# A nanobody against the helical surface of Cmr5

The surface this nanobody covers is mostly helical. Leucine, alanine and aromatic side chains form a hydrophobic patch, with lysines, arginines and glutamates around it. It belongs to the bacterial CRISPR type III-B/RAMP module-associated protein Cmr5.

Target sequence: MKIQHENLAAGGWAKLSLPEQLANIGSEVERALKWQARGNHDYSQKAFFRSLELLSLSLDGQKNGARLKELARLYEALVDYFQGENIFSSSASVWRKYFYAFNWLARK

Starting nanobody (VHH): EVQLVESGGGLVQPGRSLTLSCAASGFSAKTNPHGWYRQAPGKQRELVAAIMKVFTDYADSVKGRFTISRDNAKNSIYLQMNSLRPEDTALYYCAASILDELRDYWGQGTQVTVSS

Folding the sequences together gives this model.
């Protein structure tokens, strides 16, 4: 398996706060949503997989139980939306609002 | 109508504690991001602490001394400020982003003065 974010995996990711990590994940999700809207499934999937790679780094580094549960739910919901049947009935609008919150928190 | 009302500021000696409160109305504090900002005379407004769901973040200068929290039953956000220093003297603002509107709202501020 090729890790698309090797530089961040080497420690740079862990130096970011969790809201900063989620803001970066959200940037990849936004790219995936934009390609999806343009009908480019291949580019949408590539951006989605980059978002999962970053989220996996956050999951590996998180020790707080409530935060870990929230991150795991996010992972499940993203997979459901981009690869599954969208059982959770997510929408592009819901994703944009969710990640906007972390952009807001991360802005200093 | 959306409102954020701060309280709890005052004059305190260095090393003492204060708790700031922010009562929110017109929206739910549970599902929207909130922050405490401060502005000292002649300086730019800076984020002190922020909360969204279970996630929090703090300015480096206050880590370990300040704690942000939320009481969902009272629809209120708090800032517990311990080990206060003269450098913490500022006008403190409560802020929120209402995600359904994509708009930021601000309180009027509460003054905290830390002096001997």
């Amino acid at each position: 398996m090729k890790i698309q974010h090797e530089n961040l995996a080497a420690g740079g990711w862990a130096k970011l706060s969790l809201p900063e990590q989620l803001a970066n994940i959200g940037s990849e999700v936004e790219r995936a949503l934009k390609w999806q809207a343009r009908g480019n499934h291949d580019y949408s999937q590539k951006a989605f997989f980059r978002s999962l790679e970053l989220l996996s780094l956050s999951l590996d580094g998180q020790k707080n139980g409530a935060r870990l549960k929230e991150l795991a739910r996010l992972y499940e919901a993203l997979v459901d939306y981009f690869q599954g049947e969208n059982i959770f009935s997510s929408s592009a609008s819901v994703w944009r609002k969710y990640f906007y919150a972390f952009n807001w928190l991360a802005r200093k | 109508e959306v409102q954020l009302v701060e309280s709890g500021g005052g004059l305190v000696q260095p090393g003492r504690s204060l708790t700031l409160s922010c009562a929110a109305s017109g929206f739910s504090a549970k599902t929207n991001p909130h922050g405490w900002y401060r502005q000292a005379p002649g300086k730019q407004r800076e984020l002190v602490a922020a909360i969204m769901k279970v996630f929090t973040d703090y300015a480096d200068s206050v880590k370990g001394r300040f704690t942000i929290s939320r009481d969902n039953a009272k629809n209120s956000i708090y800032l517990q400020m311990n080990s206060l220093r003269p450098e913490d003297t500022a006008l403190y603002y409560c802020a929120a982003s209402i995600l359904d509107e994509l708009r930021d709202y601000w309180g009027q501020g509460t003054q905290v003065t830390v002096s001997s």

Residues are numbered sequentially along each chain, without an antibody numbering scheme. All structures here are computed, and every statement about binding is a prediction drawn from a modeled interface rather than a measurement.

At the start, the binder's CDR2 loop reaches target residues that include L18, R67, E70 and F102, while CDR3 lies along the target's K97, Y100, A101 and W104. Each step makes one swap in the current lead, the best design so far, and is compared with it. A swap is carried forward only if predicted binding improves.

## 1. F55K

With F55K in CDR2, predicted affinity decreases sharply. The phenylalanine rests against target L18, L22, R67, E70, L71 and F102, whereas the lysine variant cannot be placed reliably on the target. A charged amine is probably a poor substitute for an aromatic ring among so many nonpolar groups.

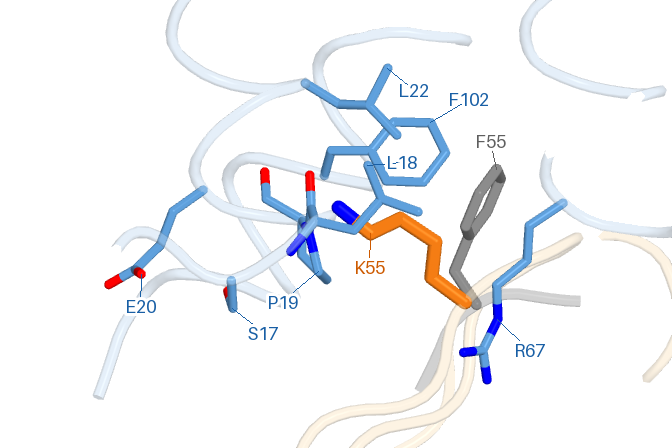
F55K laid onto the earlier design's pose near target L18, L22, R67 and F102, with the old side chain gray, the new one orange and target residues blue. Here and below, any dashes link polar atoms that lie close in one sampled model; the discussion ignores those that don't recur across predictions.

## 2. H34M

The CDR1 swap H34M improves predicted binding, and the variant becomes the current lead. Histidine and methionine both only graze target W104, and the binder's neighboring P33 loses its contact with target L105. These contacts do not explain the gain, which may arise from packing within the nanobody.

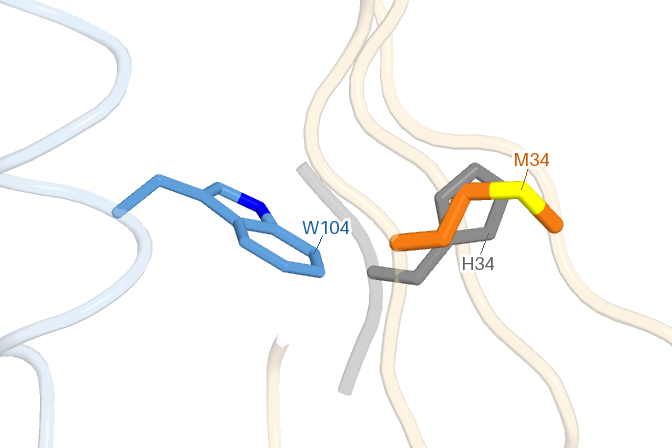
H34M beside target W104.

## 3. K53L

K53L, in CDR2, is expected to give a much weaker binder. The lysine forms a salt bridge with target E70, which uncharged leucine cannot do, and the variant has no dependable binding mode. The charge pair appears to be an important anchor for this loop.

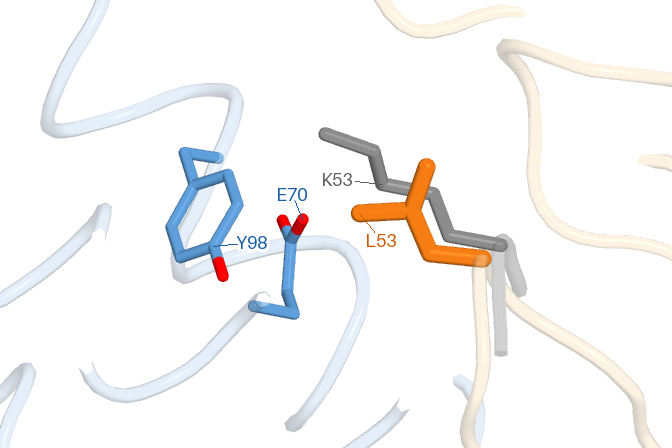
K53L superimposed on the earlier design's pose, with target E70 and Y98.

## 4. A95L

Predicted affinity is lower with A95L, at the base of CDR3. Leucine touches target W104 just as alanine does, but the binder's framework residue Y37 loses its own contact with that tryptophan. The larger side chain seems to crowd a space the two binder residues otherwise share.

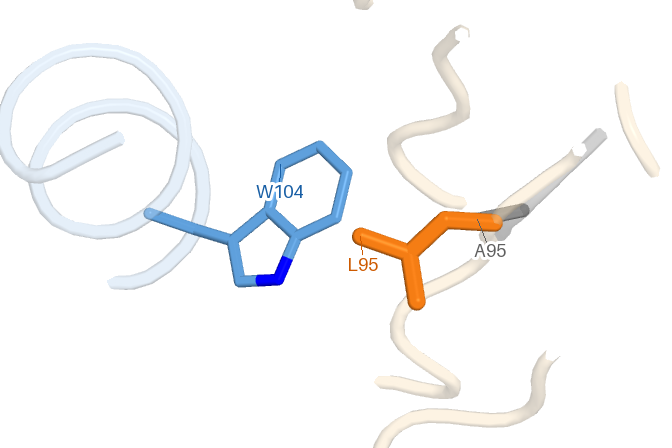
A95L next to target W104.

## 5. L99F

L99F in CDR3 reduces predicted binding. Leucine lies against target K97, Y100 and A101; phenylalanine keeps the first two but trades A101 for target R96. Both side chains are hydrophobic, so shape is the likely cause, with the flat ring fitting less well beside the small alanine.

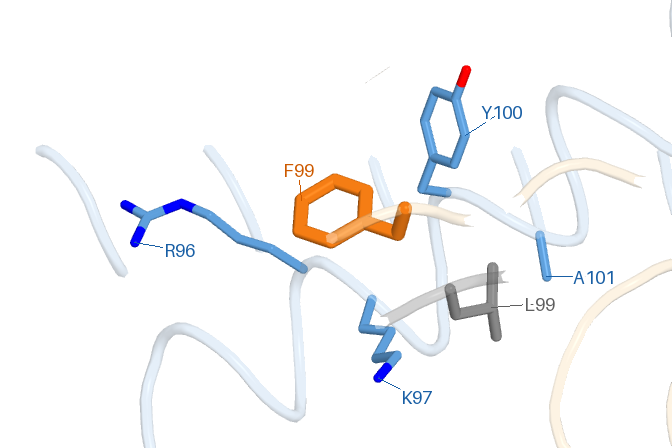
L99F with target R96, K97, Y100 and A101.

## 6. P33H

After P33H in CDR1, predicted affinity is far lower. Proline nestles against target A101 and W104, and with histidine the arrangement of the complex becomes uncertain. Proline is compact and restrains the backbone, and a larger, polar ring may forfeit both advantages.

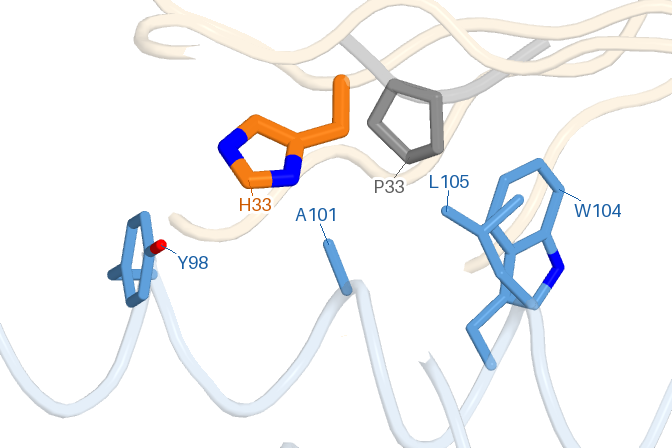
P33H near target Y98, A101, W104 and L105.

## 7. P33Y

P33Y, at the same position, greatly reduces predicted binding. Tyrosine could in principle stack with target W104, but proline's contacts with that residue and target A101 give way to no credible alternative. Together with histidine, this suggests that the site or the loop does not accommodate an aromatic ring.

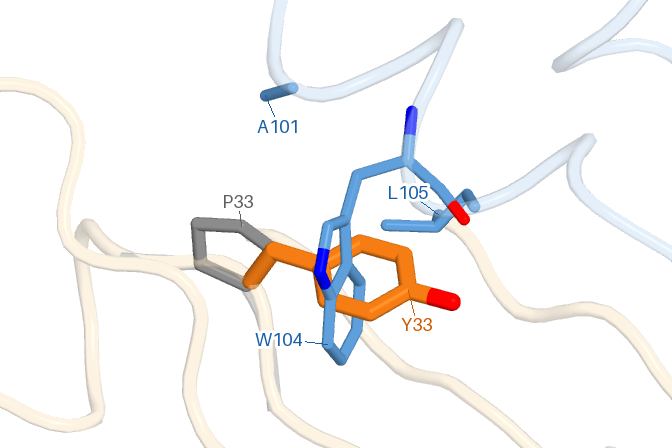
P33Y overlaid on the earlier design's pose, beside target A101, W104 and L105.

## 8. D57M

The CDR2 variant D57M is expected to be a far weaker binder. In the current lead, the aspartate hydrogen bonds to target S17, touches target P19 and forms a salt bridge with target K108. Methionine lacks the carboxylate behind the polar contacts, which may be why the model finds no settled complex.

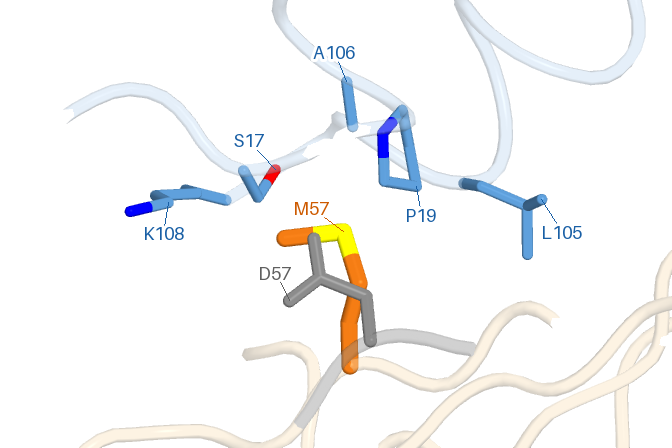
D57M among target S17, P19, L105 and K108.

## 9. D57I

Predicted affinity decreases steeply with D57I. Isoleucine cannot replace the aspartate's bonds to target S17 and K108, and the binder's placement is again unreliable. Since a flexible and a branched hydrophobic residue fare alike, the missing carboxylate is a likelier cause than shape.

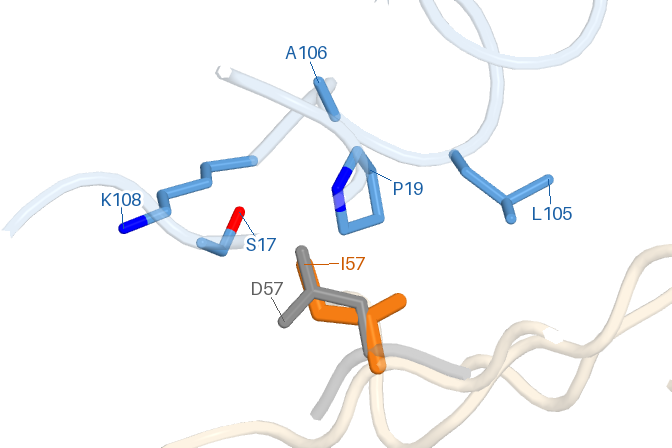
D57I with target S17, P19, L105 and K108.

## 10. D104V

D104V, late in CDR3, leaves predicted binding much reduced. The binder's aspartate hydrogen bonds to the target tryptophan that shares its number, W104. Valine's side chain has no acceptor, and the variant yields no trustworthy structure of the complex. That bond may help align CDR3 with the indole ring.

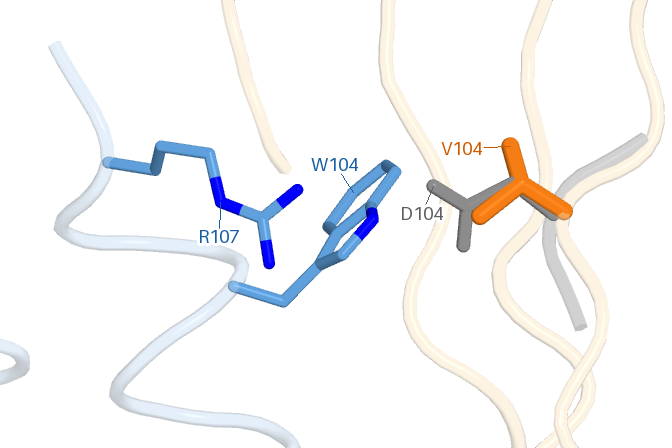
D104V placed on the earlier design's pose, near target W104 and R107.

## 11. D104W

With D104W, predicted affinity is much lower. The aspartate's hydrogen bond to target W104 is given up, and no well-defined interface emerges. Extra aromatic surface does not rescue what valine loses, consistent with a need for a small polar or acidic group here.

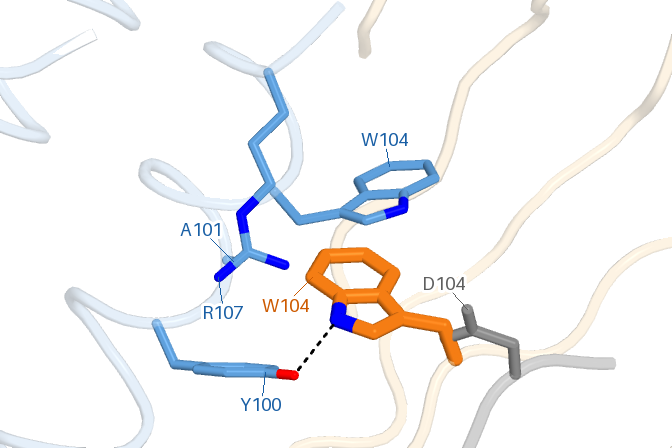
Binder D104W alongside target Y100, A101, W104 and R107.

## 12. S97I

The CDR3 swap S97I causes a large decrease in predicted affinity. Serine sits against target W104, while the isoleucine variant has no clear docking position. A nonpolar side chain that branches next to the backbone may crowd the tryptophan or distort the loop.

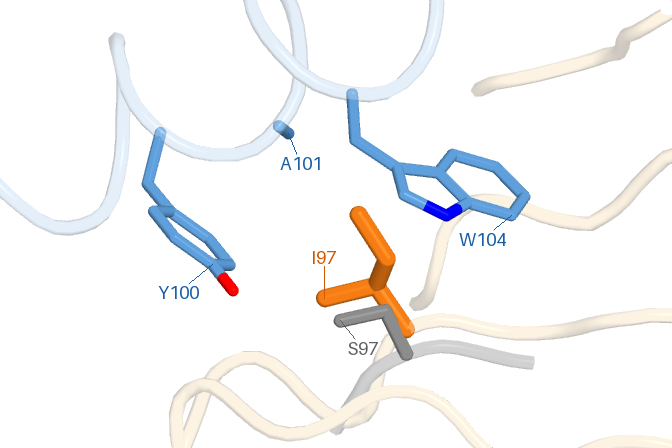
S97I near target Y100, A101 and W104.

## 13. Y58M

Y58M in CDR2 is expected to make a much weaker binder. The tyrosine residue is linked to target K108 by a backbone hydrogen bond, and the methionine variant cannot be positioned with confidence. Such a bond need not depend on the side chain, so the contacts leave the loss unexplained.

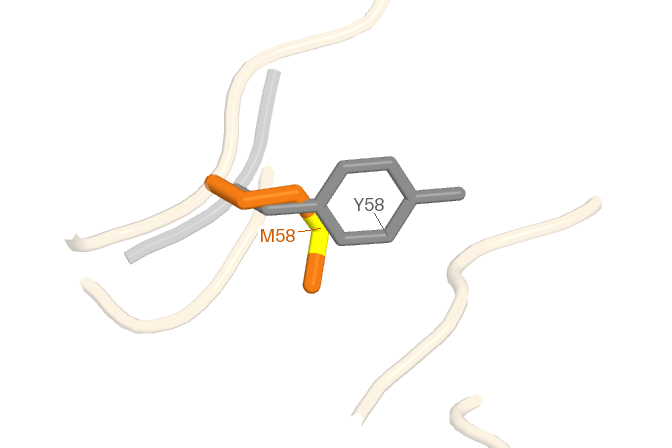
Y58M, with no target residue close enough to be drawn.

## 14. A50L

Predicted binding is severely reduced by A50L in CDR2. Alanine's methyl group meets target L105, but with leucine the model reaches no convincing fit. The surfaces probably approach too closely here to admit a longer side chain.

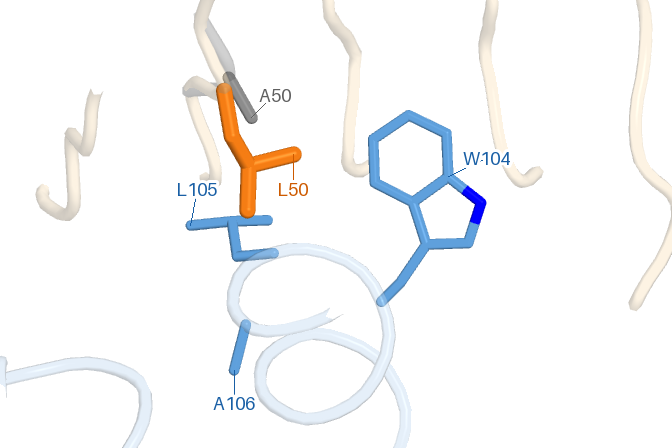
A50L mapped onto the earlier design's pose, with target W104, L105 and A106.

## 15. S97N

With S97N, predicted affinity increases, and the swap joins H34M in the current lead. Like serine, asparagine lies against target W104, and no new hydrogen bond to the target accounts for the gain. It may fill the space a little better while remaining polar and, unlike isoleucine, unbranched near the backbone.

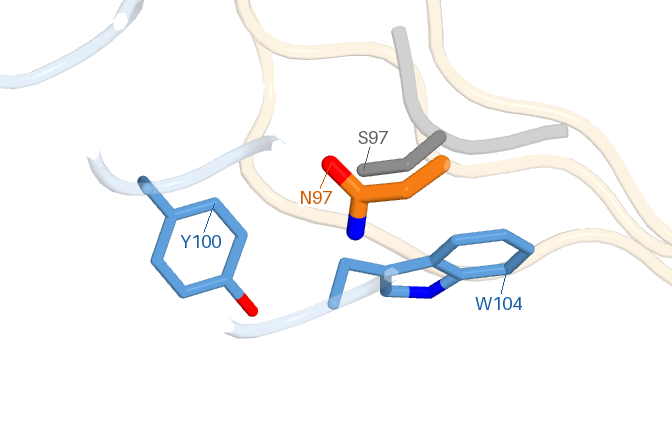
S97N beside target Y100 and W104.

## 16. A50L

A50L, now made in the lead that carries N97, again gives far lower predicted affinity. Alanine's contact with target L105 is replaced by an interface too uncertain to interpret. The same result in both backgrounds supports a local limit on size.

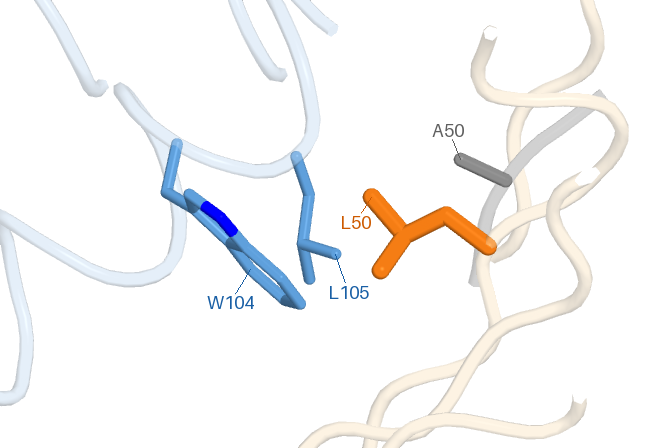
A50L next to target W104 and L105.

## 17. N97F

N97F reduces predicted binding by a wide margin. Phenylalanine keeps asparagine's contact with target W104 and also presses against target Y100, but the binder's L99 and L102 both lose touch with that tyrosine. Binder P33 regains target L105, evidently without making up the difference. The ring seems to displace its CDR3 neighbors, and, as with isoleucine, hydrophobic bulk suits this position poorly.

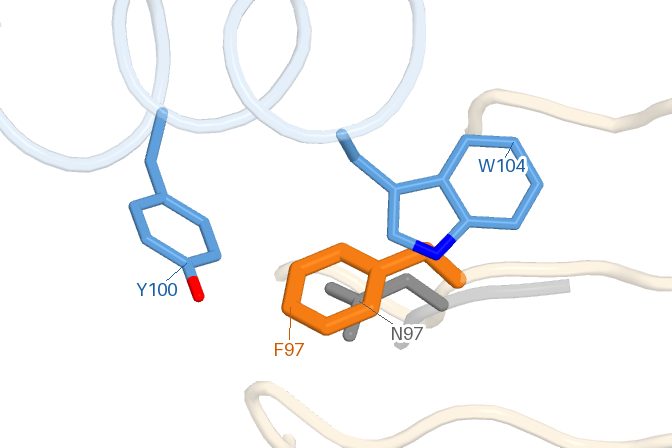
N97F with target Y100 and W104.

## 18. M52W

The CDR2 variant M52W is expected to be a much stronger binder and becomes the current lead. Tryptophan retains methionine's contacts with target A101, F102 and L105 and extends to target Y98. Its broad, rigid ring plausibly covers this hydrophobic helix face more fully.

Some contacts lapse elsewhere: binder P33 with target A101, binder F55 with target L71, and binder L99 with target Y100. A good fit at this central position apparently outweighs them.

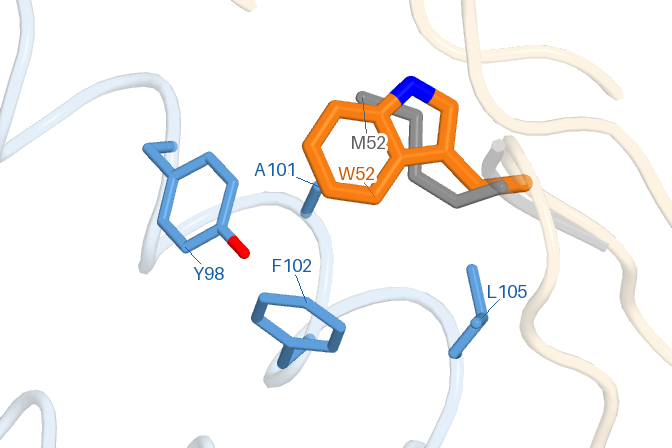
M52W against target Y98, A101, F102 and L105.

## 19. T56Q

Predicted binding is essentially unchanged by T56Q in CDR2, so the current lead keeps threonine. Threonine hydrogen bonds to target R67, whereas glutamine only brushes target P19, R67 and L105. Meanwhile, binder F55 regains target L71 and loses target R67. Either these shifts offset one another or the hydrogen bond contributes little.

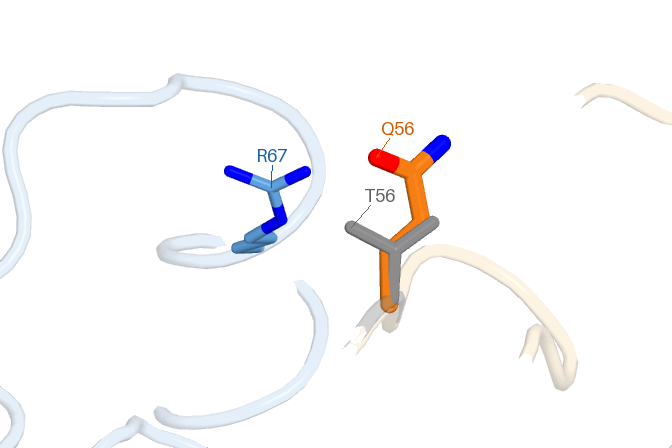
T56Q beside target R67.

## What Cmr5 asks of a binder

The best design of the series is that of step 18, which carries H34M, M52W and S97N. Its modeled interface is confident, and its predicted affinity is far higher than that of the start.

Final sequence: EVQLVESGGGLVQPGRSLTLSCAASGFSAKTNPMGWYRQAPGKQRELVAAIWKVFTDYADSVKGRFTISRDNAKNSIYLQMNSLRPEDTALYYCAANILDELRDYWGQGTQVTVSS

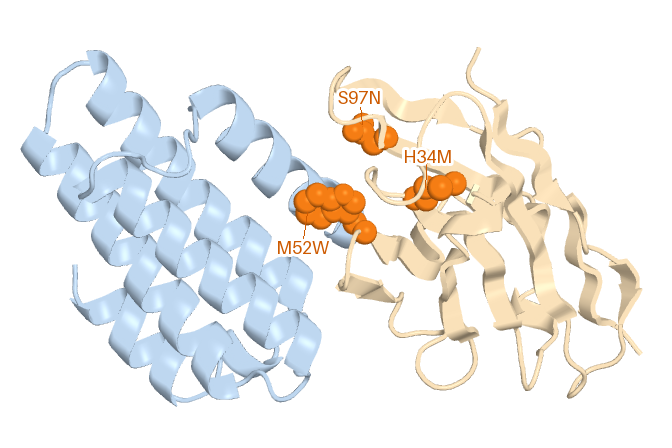
The whole final complex, with the target pale blue, the binder pale orange and the side chains that differ from the start as orange spheres.

The predictions favor aromatic side chains at two CDR2 positions. Binder W52 covers target Y98, A101, F102 and L105, while binder F55 meets the adjoining patch around target L18, L22 and F102. Near target W104 and L105, they otherwise favor compact residues: the binder's P33, A50 and A95, and a modest polar side chain at 97, where asparagine touches target Y100 and W104 in the final model. Leucine is preferred to phenylalanine at binder position 99, and methionine to histidine at 34.

Charged partners complete the modeled interface. Binder K53 pairs with target E70, binder D57 with target S17 and K108, and binder D104 with target W104 and R107. Binder D100 also pairs with target K97, although no swap tests it. Binder position 56 accepts either threonine or glutamine.

The predictions argue against replacing binder K53, D57 or D104 with hydrophobic residues, putting lysine at 55, or exchanging Y58 for methionine. They also disfavor bulky side chains at binder positions 33, 50, 95 and 97. Of the positions tried, only 52, facing the target's hydrophobic helix surface, gains predicted affinity from a new aromatic ring.